Fitting a nanobody to a VapC-like toxin from Pontimonas

How does a protein grip a surface where acids, bases and greasy side chains lie side by side? That is the problem posed by this largely helical site on a VapC-like toxin from Pontimonas. A binder that covers the nonpolar parts also displaces water from the charged groups beside them, and must offer something in return. Every structure and effect here comes from a computed model of the complex, and none is measured.

The target sequence is: MRIVVEASVVVEAWINDSPLASQCRDILSSSECCVPDLVFSEVGHVFRTQERLRGVDLTHQFESFTSSPWSEYHVSEYASIAWPLRHDITFYDACYVGLALALEIPLVTLDRKLAGVATRYCEIVIPGE

The starting nanobody is: QVKLEESGGGLVQAGGSLRLSCAASGSTSGLDDMGWFRQAPGKEREFVADIIFALGYKYYADSVKGRFTIYRDNYKNTVYLQMNSLKPEDTAVYYCNAHDESTNTDYWGQGTQVTVSS

Backbone model:
């Protein structure tokens, strides 16, 4: 199964130890995971903030995340599909939804606000639901 | 240079709701994220929730997931914590935190008391 993975799912899978995190890891391990390249910057920023707030070192988690077999896409490759969405959702979100539209595959996210709006455009999977 | 002003605390019965507000003023252009910590008597300050401004990422402590919601008023540098299904163990002083990336500086509010009675 091929899926587009939104950054919230990566963050949950890599830095939390919960039933939800396990469900996220199960989905990711059983799928070909497609991502816009911006996911690395987004997850890196979140991990850095979490290091500060939690007082922990997430170096190993970040190295593990970046070493995983992602199918990476540049936004310029599907921009004509993402750009029309810019007034319905943030453009950062449009990079994920646009990729799911371009590849005709589901978007996996934990962001319920995004999920609620994005169902108009692509199949949505919310882990734990 | 950043001031954080919390409001919305108070006394509420178990099962009830409160909404906390934190308004940031001053030199706020470098703020990266805002969030909430809490400290109960005799315990260490613990993380509750955070929102990262640039990406809208929301992050919650396990103890509050599904009950608390953090959100931001984008043009007022104000962050809210909606607290639903409150329990006595949520009783604490709630502190707003903001991080300024440009100076690598944390700012803290003075705290607002939340008391949940049985």
């Amino acid at each position: 199964m091929r899926i587009v993975v939104e950054a919230s799912v990566v963050v949950e899978a890599w830095i939390n130890d919960s039933p939800l995190a396990s469900q996220c890891r199960d989905i990711l391990s059983s799928s070909e995971c497609c991502v816009p390249d911006l996911v690395f910057s987004e997850v890196g920023h979140v991990f850095r903030t979490q290091e500060r707030l939690r007082g922990v070192d997430l170096t190993h988690q970040f190295e593990s995340f970046t070493s995983s077999p992602w199918s990476e896409y540049h936004v310029s490759e599907y921009a004509s599909i993402a750009w029309p969405l810019r007034h319905d959702i943030t453009f950062y979100d449009a990079c994920y939804v646009g990729l799911a539209l371009a590849l005709e595959i589901p978007l996996v996210t934990l962001d319920r606000k995004l999920a609620g709006v994005a169902t108009r455009y692509c199949e949505i999977v919310i882990p734990g639901e | 240079q950043v001031k954080l002003e919390e409001s919305g605390g108070g006394l509420v019965q178990a099962g009830g709701s409160l909404r906390l507000s934190c308004a940031a003023s001053g030199s706020t252009s470098g703020l990266d994220d805002m969030g909430w910590f809490r400290q109960a008597p005799g315990k260490e300050r613990e993380f509750v929730a955070d929102i990262i401004f640039a990406l809208g990422y929301k992050y919650y402590a396990d103890s509050v997931k599904g009950r608390f919601t953090i959100y931001r008023d984008n043009y007022k540098n104000t962050v809210y914590l909606q607290m639903n299904s409150l329990k006595p163990e949520d009783t604490a002083v709630y502190y707003c935190n903001a991080h300024d990336e440009s100076t690598n500086t944390d700012y803290w509010g003075q705290g607002t008391q939340v008391t949940v009675s049985s």

Numbering runs sequentially along each chain, with no antibody scheme. At the outset, the nanobody's CDR2 loop lies across the target's H45, V46 and T49, acids from CDR1 and CDR3 pair with the target's R48 and R52, and framework residues cover its L53. All mutations are in the nanobody, and each variant is compared with the working design, the best one so far.

We begin in CDR2 with Y59R. The tyrosine rests against the target's I15, N16, Q50 and R54, hydrogen bonding to N16 and R54. The mutation is predicted to impair binding, so we keep the starting design. The arginine cannot be placed reliably, but a positive charge near the target's R54 is a plausible difficulty.

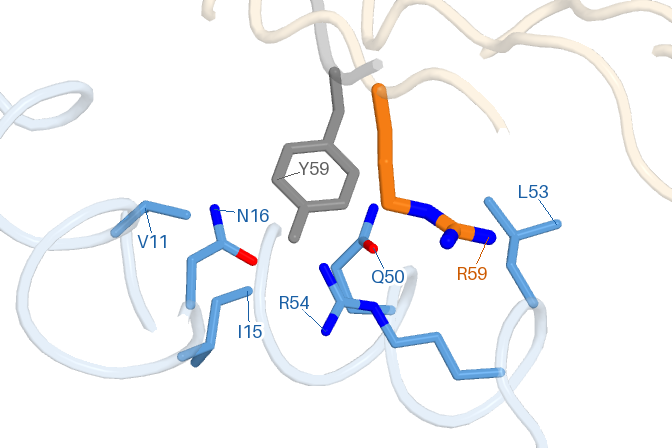
Y59R near target I15, N16, Q50 and R54, with the old side chain gray, the new one orange and target residues blue. The close-ups each come from a single predicted structure, whose polar contacts are dashed; the text follows the consensus of the predictions, so the two can differ.

In CDR3, H99F replaces a histidine that both touches and hydrogen bonds to the target's R52. This is predicted to improve binding, and it becomes the working design. Phenylalanine keeps the contact without the hydrogen bond. Perhaps its ring makes a better face for arginine to lie against, and costs less to take out of water.

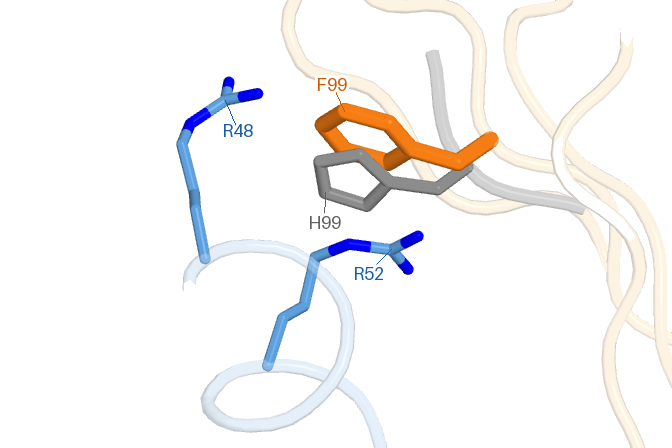
H99F beside target R48 and R52.

Y57F/Y59S changes two CDR2 tyrosines. Y57 touches the target's A7, S8 and V46 and hydrogen bonds to E6, while Y59 now sits against V11, I15, V46 and Q50. A large improvement in binding is predicted, and both mutations are carried forward. F57 covers the target's S8, V11 and V46, S59 hydrogen bonds to Q50, and the nanobody's N97 gains a hydrogen bond to R52. Shrinking one ring may let its neighbor settle, though we cannot divide the credit.

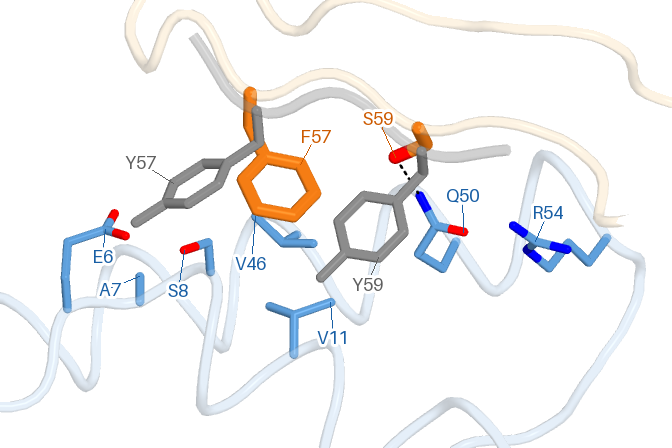
Y57F/Y59S with target E6, A7, S8, V11, V46 and Q50.

Now take F57Y/F99Y/E101D. F57 covers the target's S8, V11 and V46, F99 meets R52, and E101 in CDR3 lies along R48 and forms a salt bridge with it. Predicted binding is essentially unchanged, and the working design stays. Both tyrosines keep the ring contacts and the shorter acid still reaches R48, so these conservative changes seem tolerated together.

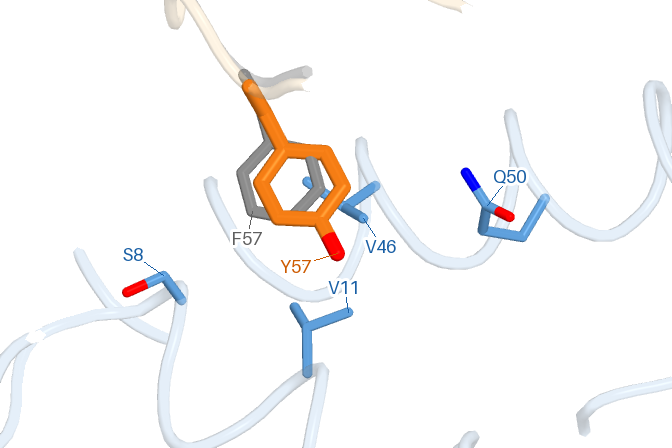
F57Y with target S8, V11, V46 and Q50.

D33N/F57Y/F99Y makes the same two ring changes and neutralizes a CDR1 aspartate that pairs with the target's R52. This combination is predicted to impair binding. N33 only grazes the target's T49, Y57 leaves S8, and the nanobody's N97 loses its bond to R52. Since both tyrosines were tolerated a moment ago, the missing salt bridge is the leading suspect.

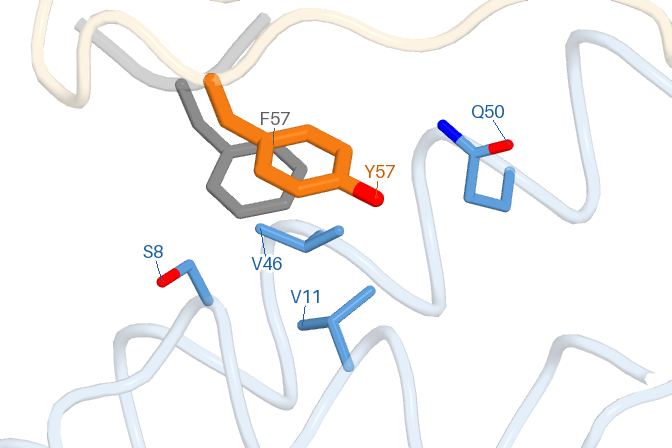
F57Y beside target S8, V11 and V46.

In D50T/F99R, the outgoing CDR2 aspartate touches the target's L53, and the phenylalanine touches R52. The prediction is that binding is greatly impaired. T50 still meets L53, but R99 brings a positive charge close to R52, and N97 again loses its hydrogen bond. Repulsion is a likely contributor, although the threonine may share the blame.

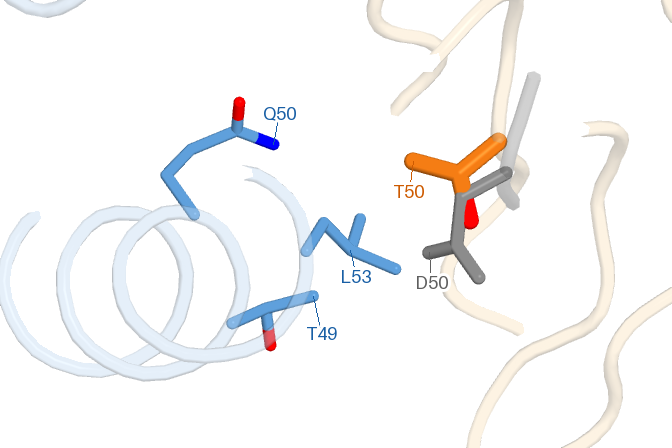
D50T with target T49, Q50 and L53.

A54I/L55Y/K58I alters three CDR2 positions. L55 currently touches the target's H45, while A54 and K58 have no consistent contact. The trio is predicted to improve binding and joins the working design. I54 reaches the target's Y92, Y55 spans E42, H45 and Y92, and F57 extends to A7. I58 still has no steady partner. Broader coverage around Y92 probably helps, but no mutation is isolated here.

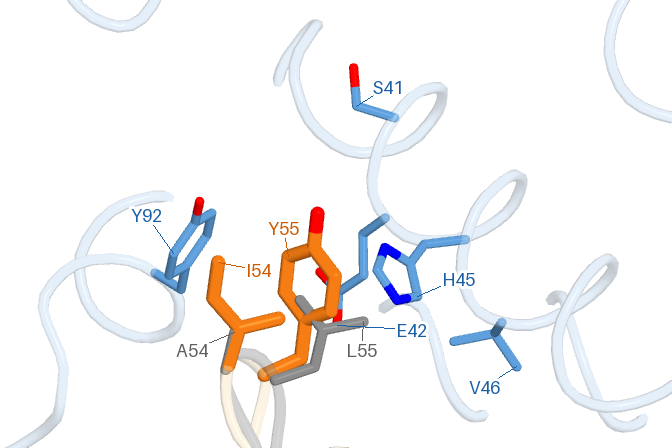
L55Y and A54I with target E42, H45 and Y92.

With D33S/F57M we revisit the salt bridge to the target's R52 and the ring over its A7, S8, V11 and V46. Binding is predicted to be severely impaired. S33 offers R52 only a hydrogen bond, N97 loses its own, and M57 misses V11. The nanobody's D50 gains a hydrogen bond to the target's Q50, but its D62 approaches the like-charged E12. Weaker pairing and poorer coverage could both matter.

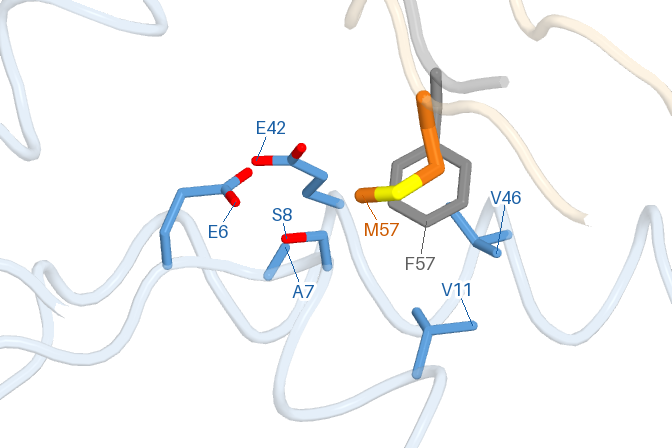
F57M with target A7, S8, V11 and V46.

F99P exchanges the ring beside the target's R52 for proline. On its own, this is predicted to impair binding. Proline still touches R52, but the nanobody's D32 loses its hydrogen bond to the target's H45. Proline has no aromatic face and restricts the backbone, which may disturb the neighboring loop.

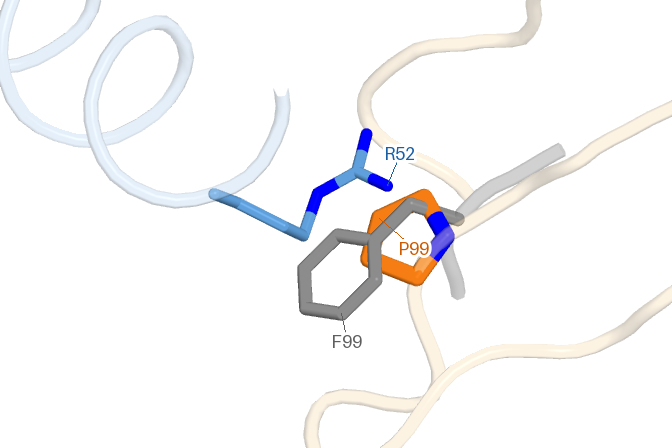
F99P beside target R52.

Next comes Y55K/N97Y/E101W. Y55 spans the target's E42, H45 and Y92, N97 hydrogen bonds to R52, and E101 pairs with R48. The variant is predicted to impair binding greatly. K55 forms salt bridges with the target's E6, E42 and D93, but Y97 turns to L53 and W101 finds no stable partner. The new ion pairs apparently cannot make up for leaving H45 and giving up polar contacts with both arginines.

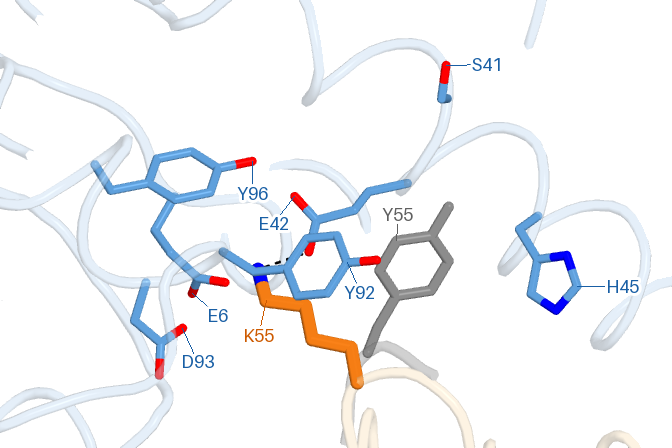
Y55K with target E6, E42, H45, Y92 and D93.

Y55D puts an acid in place of the ring that meets the target's E42, H45 and Y92. Here the predicted impairment of binding is large. The ring's contacts vanish, and the aspartate sits close to E42, so it probably pays for both lost surface and repulsion.

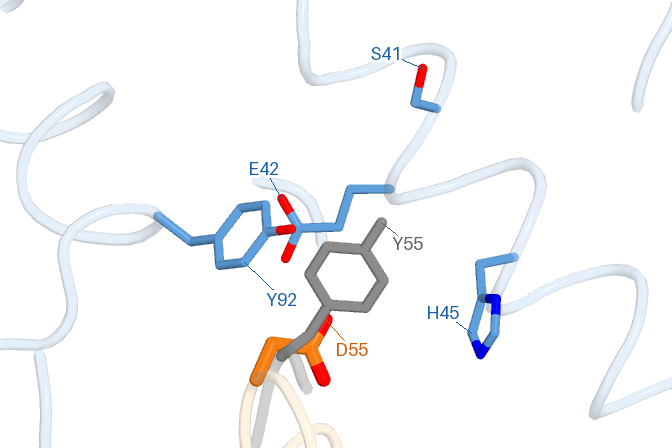
Y55D near target E42, H45 and Y92.

F57P/F99W replaces the phenylalanine over the target's A7, S8, V11 and V46 and the one against R52. Together they are predicted to impair binding severely. W99 still meets R52, but P57 retains only V46, and the nanobody's I54 takes over the target's H45 from Y55. An uncovered patch and a shifted CDR2 are plausible causes, leaving tryptophan's own effect unknown.

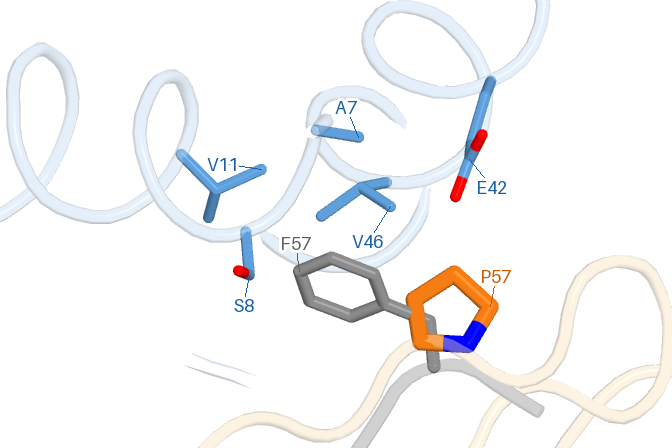
F57P with target A7, S8, V11 and V46.

Y55H tries a smaller ring where tyrosine touches the target's E42, H45 and Y92. It is predicted to impair binding. Histidine keeps E42 and H45 but misses Y92, and the nanobody's I52 slips off H45. The imidazole may be too small to span this surface.

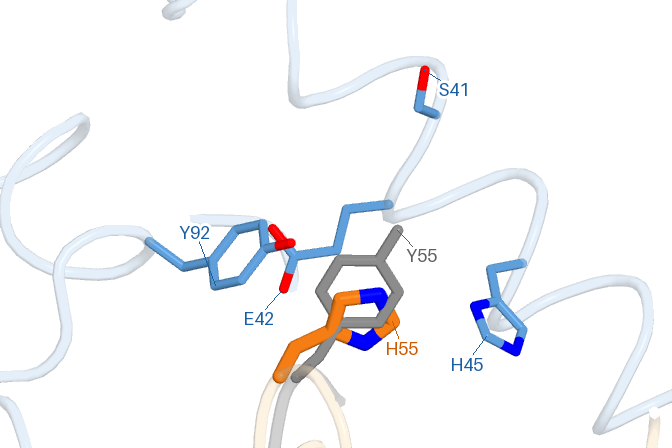
Y55H with target E42, H45 and Y92.

Y55F/F57L removes the hydroxyl from that same tyrosine and replaces the ring over the target's A7, S8, V11 and V46. The model predicts greatly impaired binding. F55 keeps all three partners, whereas L57 loses S8 and V11. The nanobody's D62 also nears the target's E12, and N97 releases R52. The contacts point toward the leucine, though the hydroxyl could matter too.

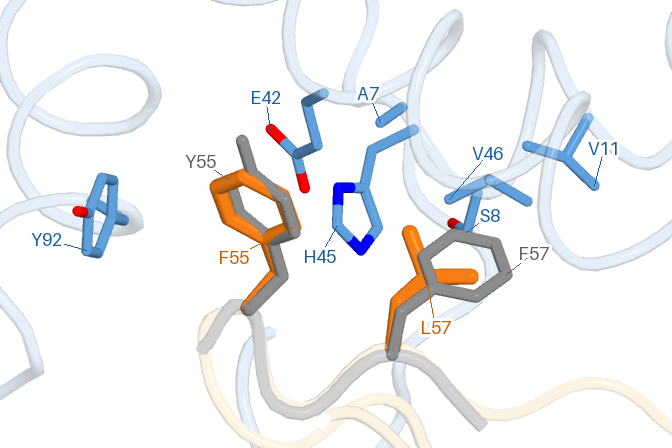
F57L and Y55F with target A7, S8, V11, E42, H45, V46 and Y92.

Y55R offers a long, basic side chain in place of the tyrosine on the target's E42, H45 and Y92. The change is predicted to impair binding. Arginine forms salt bridges with the target's E6, E42 and D93 and touches Y92 and Y96, but leaves H45. Those ion pairs look attractive, yet they may not repay the cost of stripping water from the charges and losing the tyrosine's fit.

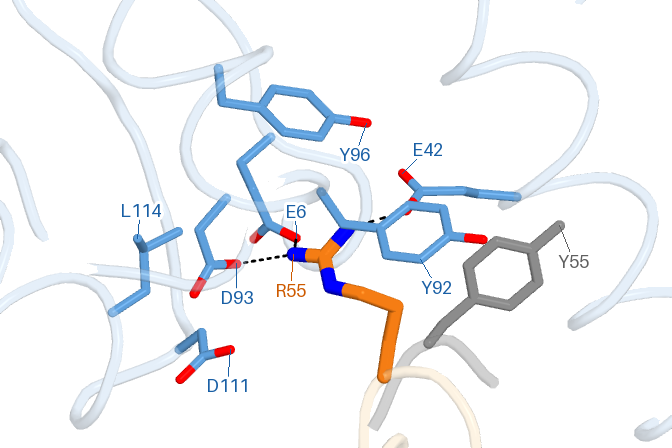
Y55R with target E6, E42, Y92, D93 and Y96.

Y55L/F57Y/F99H restores three starting residues, replacing the rings at the target's Y92, V11 and R52, respectively. Binding is predicted to be impaired. L55 touches E42 and H45 but misses Y92, Y57 lacks the A7 contact, and H99 still meets R52. This fits the earlier preference for F99 and suggests again that reaching Y92 matters.

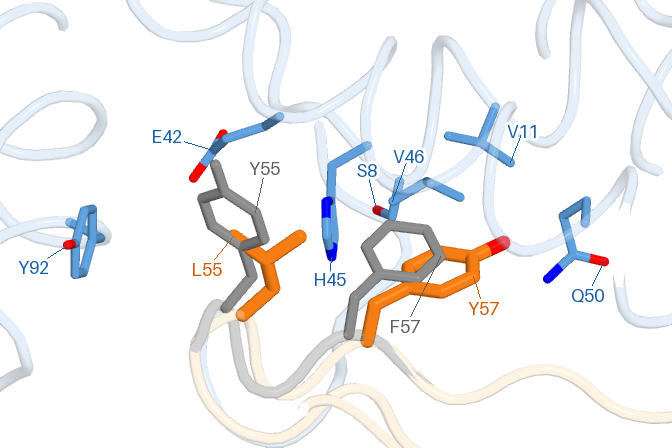
F57Y and Y55L with target S8, V11, E42, H45, V46 and Y92.

I52P changes the CDR2 isoleucine seated on the target's H45, V46 and T49. The prediction is impaired binding. Proline makes no lasting contact, the nanobody's Y55 moves from the target's Y92 to V46, and its K65 loses a salt bridge with E12. The isoleucine seems both to fill space and to position its neighbors.

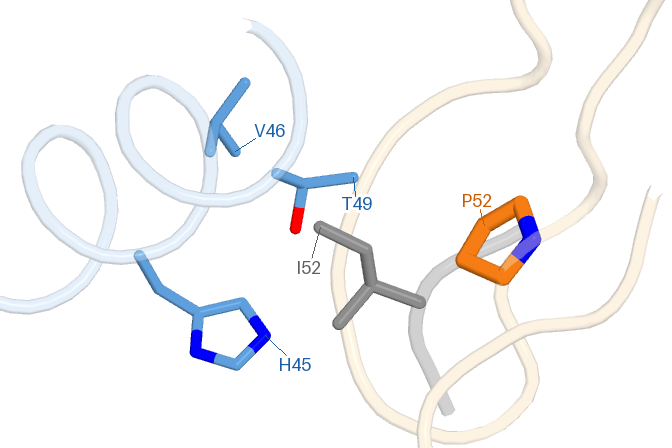
I52P with target H45, V46 and T49.

F57P/S59Y/E101T replaces the ring over the target's A7, S8, V11 and V46, the serine bonded to Q50, and the acid paired with R48. It is predicted to impair binding greatly. No dependable arrangement of the complex emerges, so contacts cannot explain the result, although three separate attachments are altered at once.

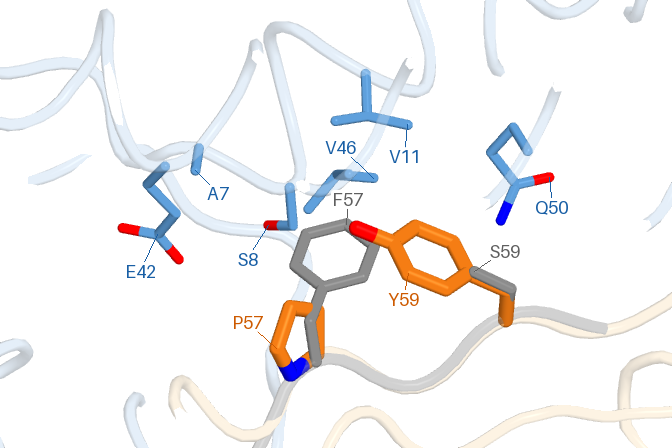
F57P/S59Y laid onto the earlier design's pose, with target A7, S8, V11, V46 and Q50.

The best design overall therefore carries A54I/L55Y/Y57F/K58I/Y59S/H99F. Its interface is modelled with confidence, and it is predicted to improve binding greatly over the start.

Its sequence is: QVKLEESGGGLVQAGGSLRLSCAASGSTSGLDDMGWFRQAPGKEREFVADIIFIYGFISYADSVKGRFTIYRDNYKNTVYLQMNSLKPEDTAVYYCNAFDESTNTDYWGQGTQVTVSS

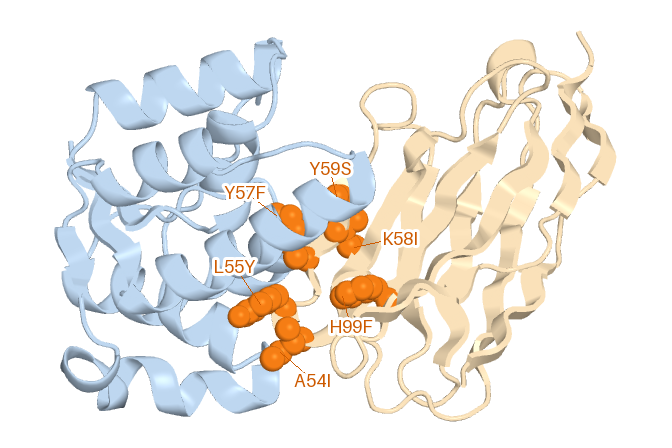
The final complex, with the target pale blue, the nanobody pale orange and side chains that differ from the start as orange spheres.

So what does this target want? The predictions favor broad coverage from CDR2: isoleucine at 52 on the target's H45, V46 and T49, tyrosine at 55 spanning E42, H45 and Y92, and an aromatic ring at 57 over V11 and V46. I54 beside the target's Y92 and a small, polar S59 at its Q50 belong to favored combinations, though neither is tested alone.

Around the target's R52, the predictions favor an acid at nanobody position 33 and a phenyl ring at 99, accompanied by N97 and D106. An acid at 101 pairs with the target's R48, and framework F37 and F47 cover its L53. They disfavor like charges near the target's E42 or R52, arginine at 59, proline at 52, 57 or 99, and aliphatic replacements for the rings at 55 and 57. They also disfavor trading Y55 for a basic residue, even when that brings new salt bridges.